# Substitutions in an antibody Fv modelled against a clostridial stress responsive protein

The binder, an antibody Fv, covered a largely helical surface of a stress responsive protein from Clostridia, where charged, polar and hydrophobic side chains lay close together. All structures and outcomes described here were computed, and no affinity was measured.

Target sequence: MLKHIVLYKLNEEGLKNLDKIKNNFLSMRGKIDGLLSVECGADVLKSERSFDFALVCEFENLESFKAYKTHPVHLPVKEYMHTVVESSKSCDFIE

Starting Fv: VH: EVQLVESGGNLVQPGGSLRLSCEVSGFTFDNYVSSWVRQAPGQGLEWLSIIISDKNKNYAESVKDRFTISRPDSKNTLYLQMNSLRAEDTGTYFCARTEFFLHILNTVWGQGTTVTVSS VL: DIQMTQSPSSLSASVGDRVTITCQASQDIDTYLNWYQQKPGKAPKLLIYGAAVLETGVSSKFSGSGSGTHFTLTISSLQPEDIATYYCQQKYSKRYSFGGGTKVEIK

Predicted structure:
Amino acid sequence: MLKHIVLYKLNEEGLKNLDKIKNNFLSMRGKIDGLLSVECGADVLKSERSFDFALVCEFENLESFKAYKTHPVHLPVKEYMHTVVESSKSCDFIE
Amino acid sequence: EVQLVESGGNLVQPGGSLRLSCEVSGFTFDNYVSSWVRQAPGQGLEWLSIIISDKNKNYAESVKDRFTISRPDSKNTLYLQMNSLRAEDTGTYFCARTEFFLHILNTVWGQGTTVTVSS
Amino acid sequence: DIQMTQSPSSLSASVGDRVTITCQASQDIDTYLNWYQQKPGKAPKLLIYGAAVLETGVSSKFSGSGSGTHFTLTISSLQPEDIATYYCQQKYSKRYSFGGGTKVEIK
């Protein structure tokens, strides 16, 4: 099982639309083969080293994660995020 | 269906100004980006400007400091204020809009409005 | 700015031919690439977004592929209604540059 984690810093438009960003990611649930879970949310601590929003996905394996990257359900969500993200960091690991 | 109609294209002398409008109608979503694109006669498409929000706008270097994109929140209208016009600004001006809702993306273009800059 | 080099600049093919158009980016643009069709005197029409996702209502004879710096638009069987100029556009940077276009004609 592969865990995909992304931390986002958002521009002012993204910060105004945190609920919509969350709903966009959640709308992928059940629509992509091998995508086992989608969890996400806005940061609540607001510390100096905090990011603004986090995404945590679980995939069956590396092959289903690679298919997700270009999946037509994922790409519109990715395109909107691209307009509202200032920077991001990711970590992808297998347990 | 979203529809876009550009207006305001005209004949103008070099150094003049015009304001183009792009009126948005039909069923719309509130998460969107808007842009202006032009095409000189017989030439390719040239991206000019995008507005993501009032504080997040970008311009092509060729029009930076002369053109201003805006979209007042209370109206379904996109504007392009064009100042210090030059002969090379002659062309057809299109507006485009990309809307986002959940896992859906939709891009729509207007039919264009013609600007001619000549003495 | 990101330079988009489109090739060929023009091509002429027979009805029924498979046509391939390429677009090269000056830097990695991930999948943030659109393909447009423009017929003379008309507005551009979106064919493909995200390098490979077909826009609603667009014929499946069009397909796109690629990521990073090299992208391809394919027309599986060229027909007279496909005579047009085709453009790629990157949307990775917020300065959405276009390729120079590819004019497609029937010989």
């Amino acid at each position: 099982m592969l865990k995909h984690i992304v931390l986002y810093k958002l521009n002012e438009e993204g910060l105004k639309n945190l609920d919509k960003i969350k709903n966009n990611f959640l709308s992928m649930r059940g629509k992509i083969d091998g995508l086992l879970s989608v969890e996400c949310g806005a940061d609540v601590l607001k510390s100096e080293r905090s990011f603004d929003f986090a995404l945590v996905c679980e995939f069956e394996n590396l092959e289903s994660f690679k298919a997700y990257k270009t999946h037509p359900v994922h790409l519109p969500v990715k395109e909107y995020m691209h307009t509202v993200v200032e920077s991001s960091k990711s970590c992808d690991f297998i347990e | 269906e979203v529809q876009l109609v550009e207006s305001g294209g005209n004949l103008v002398q070099p150094g003049g100004s015009l304001r183009l409008s792009c009126e948005v109608s039909g069923f719309t979503f509130d998460n969107y980006v808007s842009s202006w694109v032009r095409q000189a006669p017989g030439q390719g498409l040239e991206w000019l400007s995008i507005i993501i929000s009032d504080k997040n706008k970008n311009y092509a270097e060729s029009v930076k400091d002369r053109f201003t994109i805006s979209r007042p929140d209370s109206k379904n209208t996109l504007y392009l204020q064009m100042n210090s016009l030059r002969a090379e600004d002659t062309g057809t001006y299109f507006c485009a809009r990309t809307e986002f809702f959940l896992h859906i993306l939709n891009t729509v273009w207007g039919q264009g409005t013609t600007v001619t800059v000549s003495s | 700015d990101i330079q988009m080099t489109q090739s060929p600049s023009s091509l002429s093919a027979s009805v029924g031919d498979r046509v391939t158009i390429t677009c090269q980016a000056s830097q990695d643009i991930d999948t943030y690439l659109n393909w447009y069709q423009q017929k003379p005197g008309k507005a551009p029409k979106l064919l493909i977004y995200g390098a490979a996702v077909l826009e609603t209502g667009v014929s499946s004879k069009f397909s796109g592929s690629g990521s990073g710096t090299h992208f391809t638009l394919t027309i599986s069987s060229l027909q007279p209604e496909d005579i047009a100029t085709y453009y790629c556009q990157q949307k990775y940077s917020k300065r959405y540059s276009f390729g120079g276009g590819t004019k497609v004609e029937i010989k």

Binder residues are labelled heavy or light and numbered sequentially along each chain; residues without a chain label belong to the target. Each mutant was built on the current lead, initially the starting Fv, and compared with it.

Mutant 1. Heavy F100Y/light Y32F altered two aromatic residues: heavy F100 lay against E79 and Y80, and light Y32 against K78, E79 and H82. After these substitutions, predicted affinity was higher, and the mutant became the lead. Both rings kept their partners, so the contacts did not explain the gain or show which substitution supplied it.

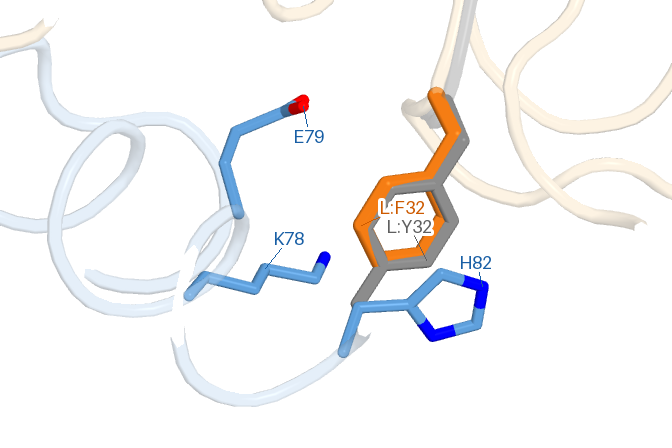
Light Y32F beside K78, E79 and H82, with the old side chain gray, the new one orange and target residues blue. Only one of the repeated predictions is pictured each time, with dashes for its possible hydrogen bonds; some don't hold up in repeat predictions, and the text doesn't count them.

Mutant 2. Heavy H103V replaced a CDR-H3 histidine that hydrogen-bonded to S27 and touched K31 and V73. It appeared favorable to modelled binding and was carried forward. The valine only grazed N24, S27, P76 and V77, but heavy Y100 gained a backbone hydrogen bond to K20 and contact with T83, while heavy D30 and N31 lost their polar bonds to K20. The smaller side chain may have let the loop settle differently.

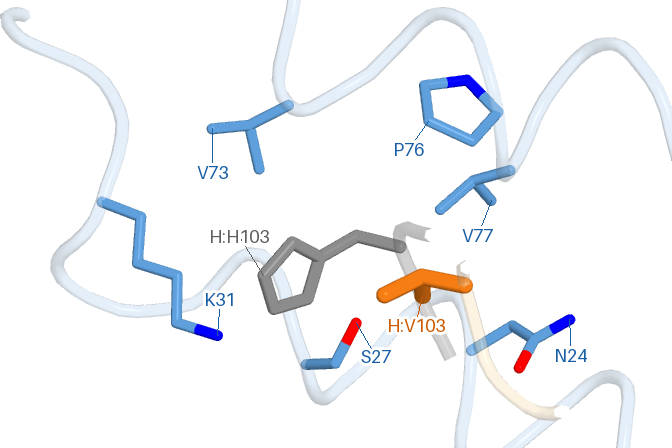
Heavy H103V with N24, S27, K31, V73, P76 and V77.

Mutant 3. Light G50L added a side chain to a CDR-L2 glycine that lay just within reach of L75 and E79. This variant was predicted to bind far worse and was discarded. No reliable binding arrangement emerged, possibly because there was too little room for leucine.

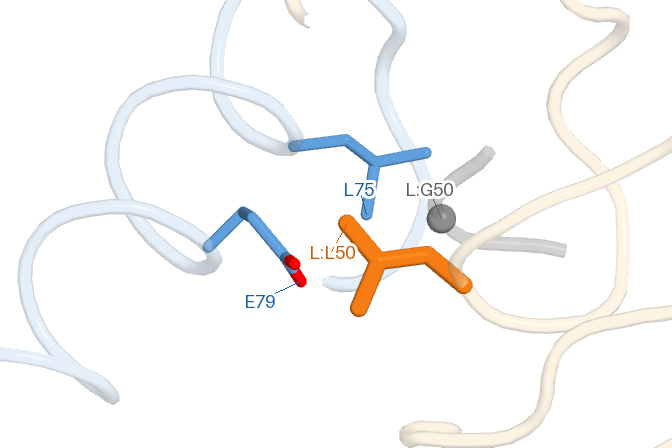
Light G50L near L75 and E79.

Mutant 4. Heavy N56V/light G50R changed the same glycine and an asparagine in marginal contact with N11. Predicted affinity fell sharply, and the lead was unchanged. The complex again could not be modelled with confidence. Crowding at light position 50 was a plausible cause, although the heavy substitution may have contributed.

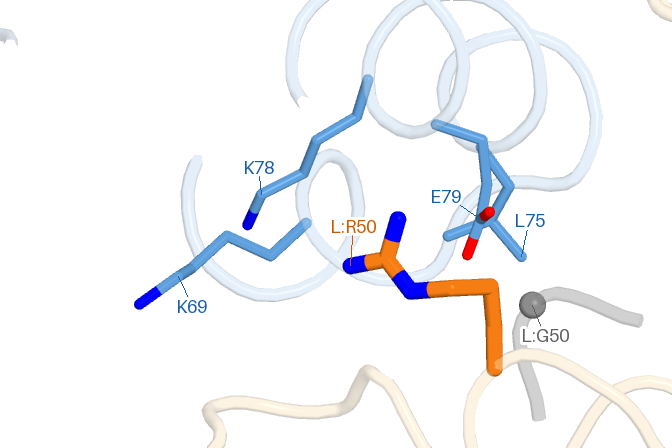
Light G50R with K69, L75, K78 and E79.

Mutant 5. Light G50N/Y92N paired a smaller replacement for that glycine with removal of a tyrosine that rested on H82 and bonded to it through the backbone. The pair appeared strongly unfavorable to modelled binding and was dropped. Light N50 touched L75 and hydrogen-bonded to E79, and light N92 kept the backbone bond. However, packing against H82 at that position was lost, as was contact between light F32 and E79. These losses may have outweighed the new bond.

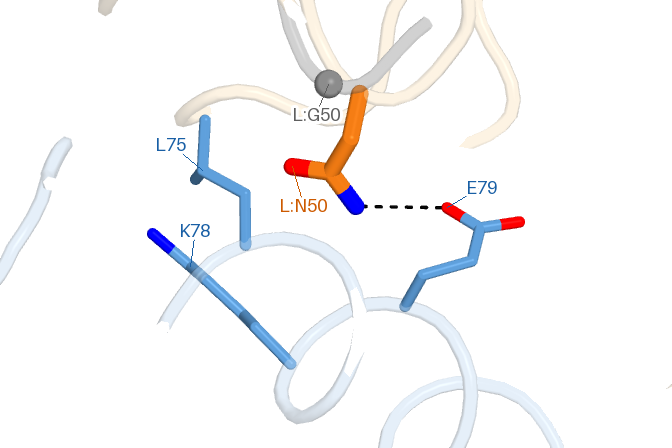
Light G50N with L75, K78 and E79.

Mutant 6. Heavy N31D/S53K introduced charges in place of an asparagine that hydrogen-bonded to N17 and touched K20, and a serine that lay against E13. The variant was predicted to bind worse and was not kept. Heavy D31 formed a salt bridge with K20, and heavy K53 formed one with E13. The N17 bond disappeared, however, and like charges drew close: heavy D54 to E13 and heavy K55 to K16. On this mixed surface, repulsion may have offset the added attraction.

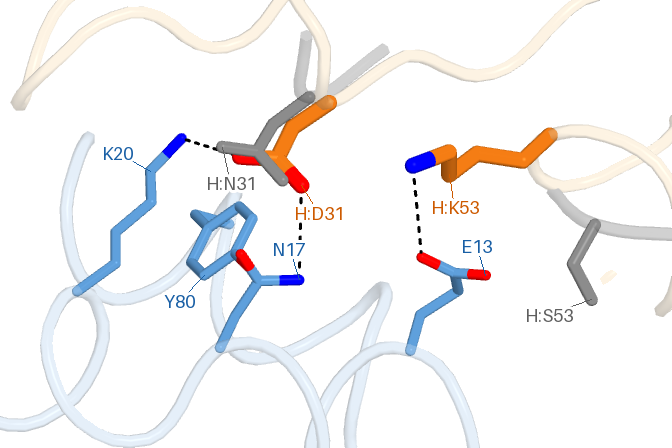
Heavy N31D/S53K with E13, N17, K20 and Y80.

Mutant 7. Light T31I replaced a CDR-L1 threonine that touched L75 and hydrogen-bonded to K78. Computed affinity was much lower, so the lead stood. Isoleucine contacted both residues but had no hydroxyl to offer the lysine, the likely reason for the loss. The bonds from heavy N31 to N17 and heavy Y100 to K20 also disappeared, suggesting a wider shift.

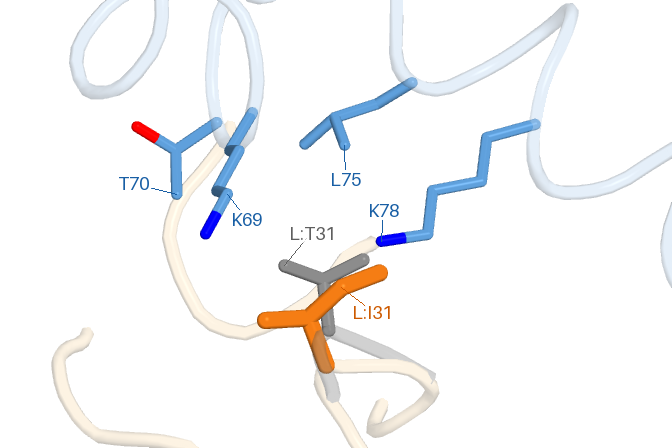
Light T31I with K69, T70, L75 and K78.

Mutant 8. Heavy N31E/I52Y changed the asparagine beside N17 and K20, together with an isoleucine that only brushed E13 and T83. The combination appeared unfavorable to predicted binding and was set aside. Heavy E31 hydrogen-bonded to N17 and Y80 and formed a salt bridge with K20, but also approached the like-charged E13. Heavy Y52 found no stable partner. Either the repulsion or the bulkier ring could have been responsible.

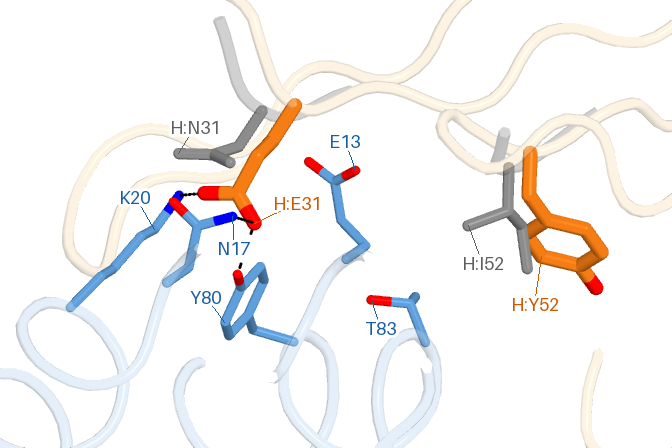
Heavy N31E/I52Y with E13, N17, K20, Y80 and T83.

Mutant 9. Light F32Y restored the original hydroxyl to the ring lying against K78, E79 and H82. This variant bound worse in the model, and phenylalanine was retained. The contacts were unchanged; the hydroxyl may have been costly to bury without a bonding partner. This reversal isolated a benefit of light F32, while leaving the contribution of heavy F100Y unresolved.

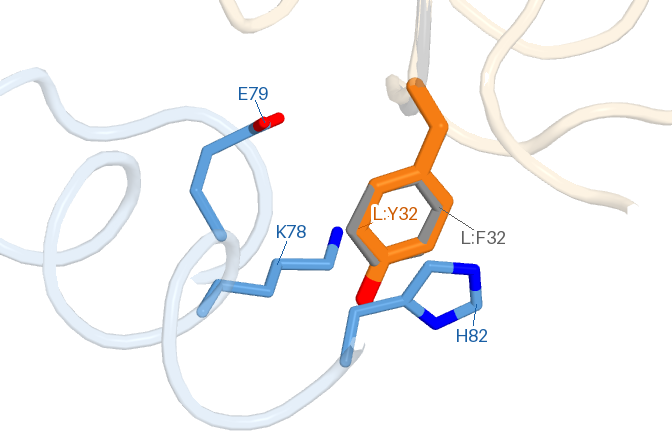
Light F32Y with K78, E79 and H82.

Mutant 10. Heavy N31D/light T31V replaced the residues that hydrogen-bonded to N17 and K78, respectively. Predicted affinity dropped steeply, and neither substitution was adopted. Heavy D31 bonded to K20 and Y80 instead of N17, and light F32 lost contact with E79. Light V31 still touched L75 and K78 but made no hydrogen bond. Because valine closely matches threonine in shape, the result was consistent with a need for the hydroxyl, though it did not isolate that effect.

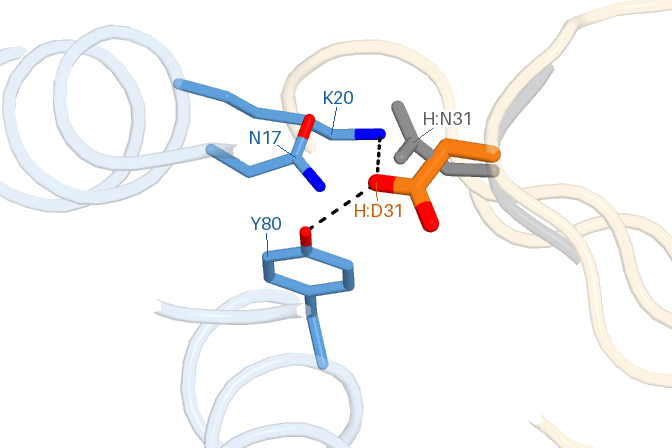
Heavy N31D with N17, K20 and Y80.

Mutant 11. Light D30L removed the aspartate that formed a salt bridge with K78. It appeared highly unfavorable to computed binding and was rejected. The leucine made no lasting contact, and neighboring light T31 no longer touched L75. Heavy D30 regained its salt bridge with K20, but this apparently could not replace the charge pair at K78.

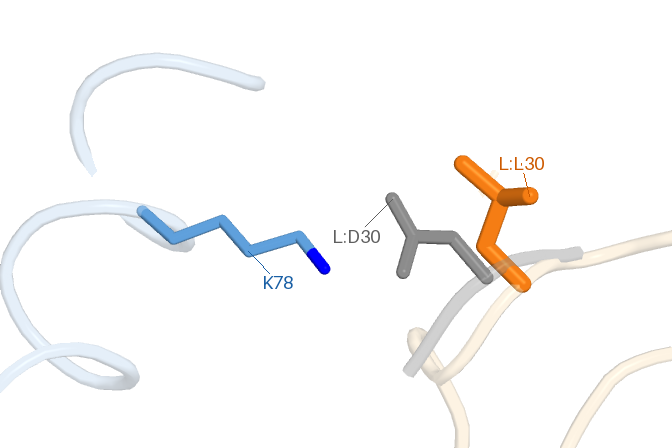
Light D30L near K78.

Mutant 12. Heavy F101Y/light V53A altered a phenylalanine that grazed K20 and a valine that rested on L75. The variant was predicted to bind better and became the current lead. Heavy Y101 remained peripheral, light A53 kept the L75 contact, and heavy V103 now lay against N24. These small differences did not clearly explain the gain, and neither substitution was tested alone.

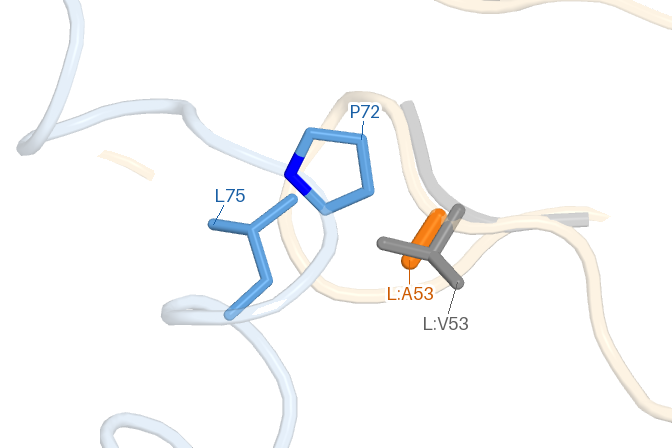
Light V53A with P72 and L75.

Mutant 13. Heavy N31S/light D30G shortened the asparagine, now contacting N17, K20 and Y80, and removed the aspartate paired with K78. Modelled affinity was far lower, and the lead was kept. Heavy S31 reached only Y80, while light G30 had no persistent contact. As in mutant 11, loss of the K78 salt bridge offered a likely explanation, perhaps compounded by loss of the N17 bond.

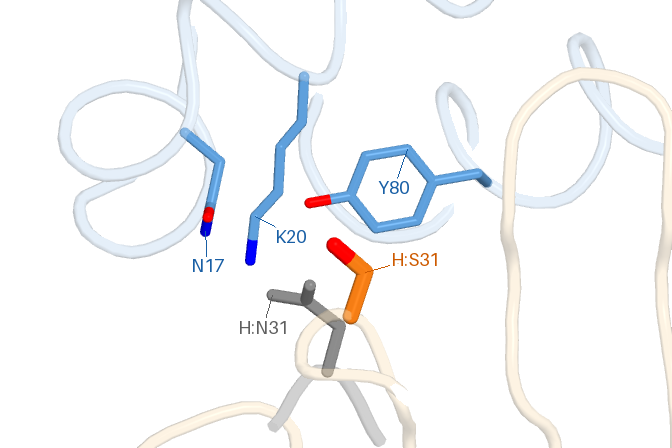
Heavy N31S with N17, K20 and Y80.

Mutant 14. Light T31I was tested in the updated lead, where the threonine still touched L75 and bonded to K78. It appeared strongly unfavorable to predicted binding and was again discarded. Isoleucine preserved the packing without the hydrogen bond, and heavy Y100 lost its contacts with K20 and T83. The preference for threonine thus held in both backgrounds, probably because of its hydroxyl.

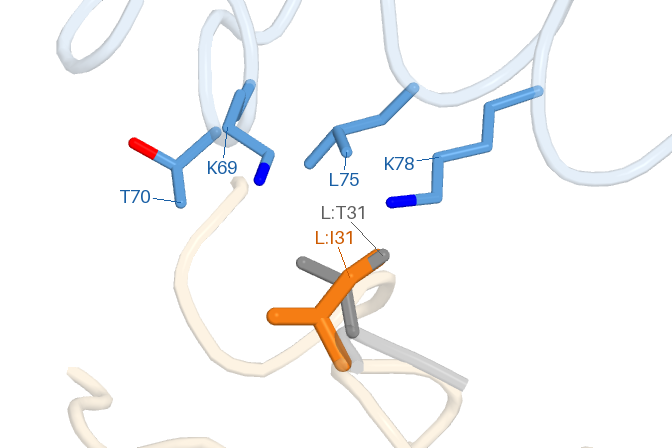
Light T31I in the updated lead, with K69, T70, L75 and K78.

Mutant 15. Light T31I/K94F combined the same threonine substitution with replacement of a CDR-L3 lysine that had no stable target contact. The variant was expected to bind much worse and was not retained. Light F94 settled against H82 and T83, but light I31 again lacked the K78 hydrogen bond. Any benefit from the new ring was apparently too small to compensate.

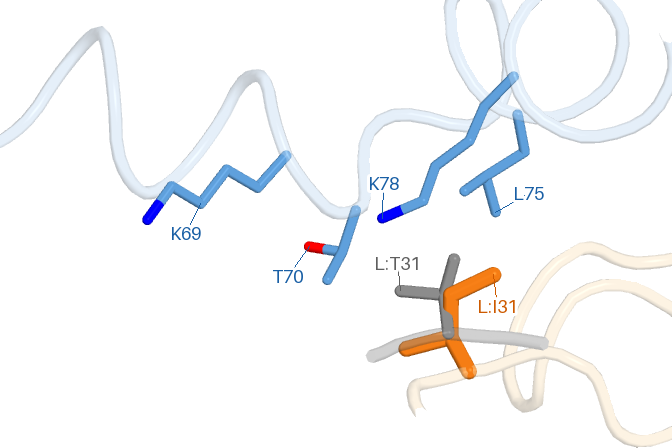
Light T31I from the double mutant, with K69, T70, L75 and K78.

Mutant 16. Heavy Y100H/light F32M replaced two central rings. Heavy Y100 lay against E79, Y80 and T83 and bonded to K20 through its backbone, while light F32 covered K78, E79 and H82. Predicted affinity was greatly reduced, leaving the lead in place. Heavy H100 hydrogen-bonded to E79 and still touched Y80 but lost K20 and T83, and light M32 reached only H82. Reduced aromatic coverage of this helical patch was the probable cause, with the two contributions unresolved.

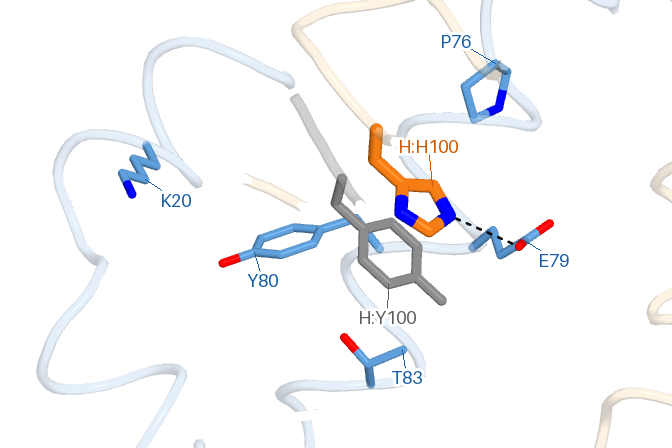
Heavy Y100H with K20, P76, E79, Y80 and T83.

The best design overall was mutant 12, carrying heavy F100Y/F101Y/H103V and light Y32F/V53A. It was predicted to bind far better than the starting Fv, and its interface was modelled with confidence.

Final Fv: VH: EVQLVESGGNLVQPGGSLRLSCEVSGFTFDNYVSSWVRQAPGQGLEWLSIIISDKNKNYAESVKDRFTISRPDSKNTLYLQMNSLRAEDTGTYFCARTEYYLVILNTVWGQGTTVTVSS VL: DIQMTQSPSSLSASVGDRVTITCQASQDIDTFLNWYQQKPGKAPKLLIYGAAALETGVSSKFSGSGSGTHFTLTISSLQPEDIATYYCQQKYSKRYSFGGGTKVEIK

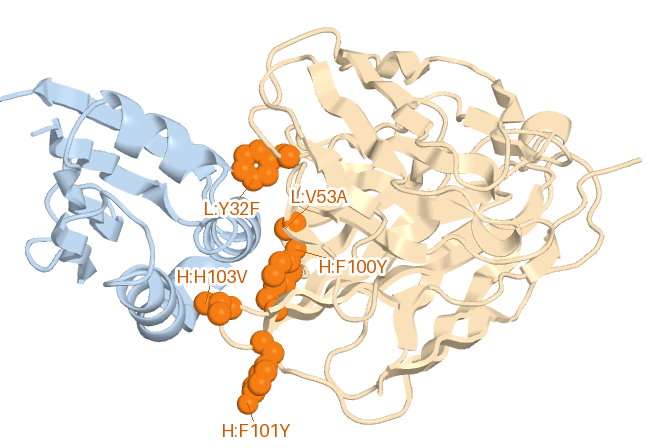
The final complex, with the target pale blue, the binder pale orange and side chains differing from the start shown as orange spheres.

For this target, the predictions favored a binder that met K78 with both an acidic side chain at light 30 and a hydroxyl at light 31. They favored broad aromatic rings over the stretch from K78 to T83, with phenylalanine preferred to tyrosine at light 32 and tyrosine retained at heavy 100 and light 92. Valine was preferred to histidine at heavy 103, and alanine sufficed beside L75 at light 53. Glycine at light 50 and a neutral asparagine at heavy 31, bonded to N17, were best left in place, although the latter was never changed alone. The changes to avoid were hydrophobic replacements for the two polar partners of K78, added bulk at light 50 and, less certainly, extra charges near E13 and K20, where new salt bridges did not bring better predicted binding.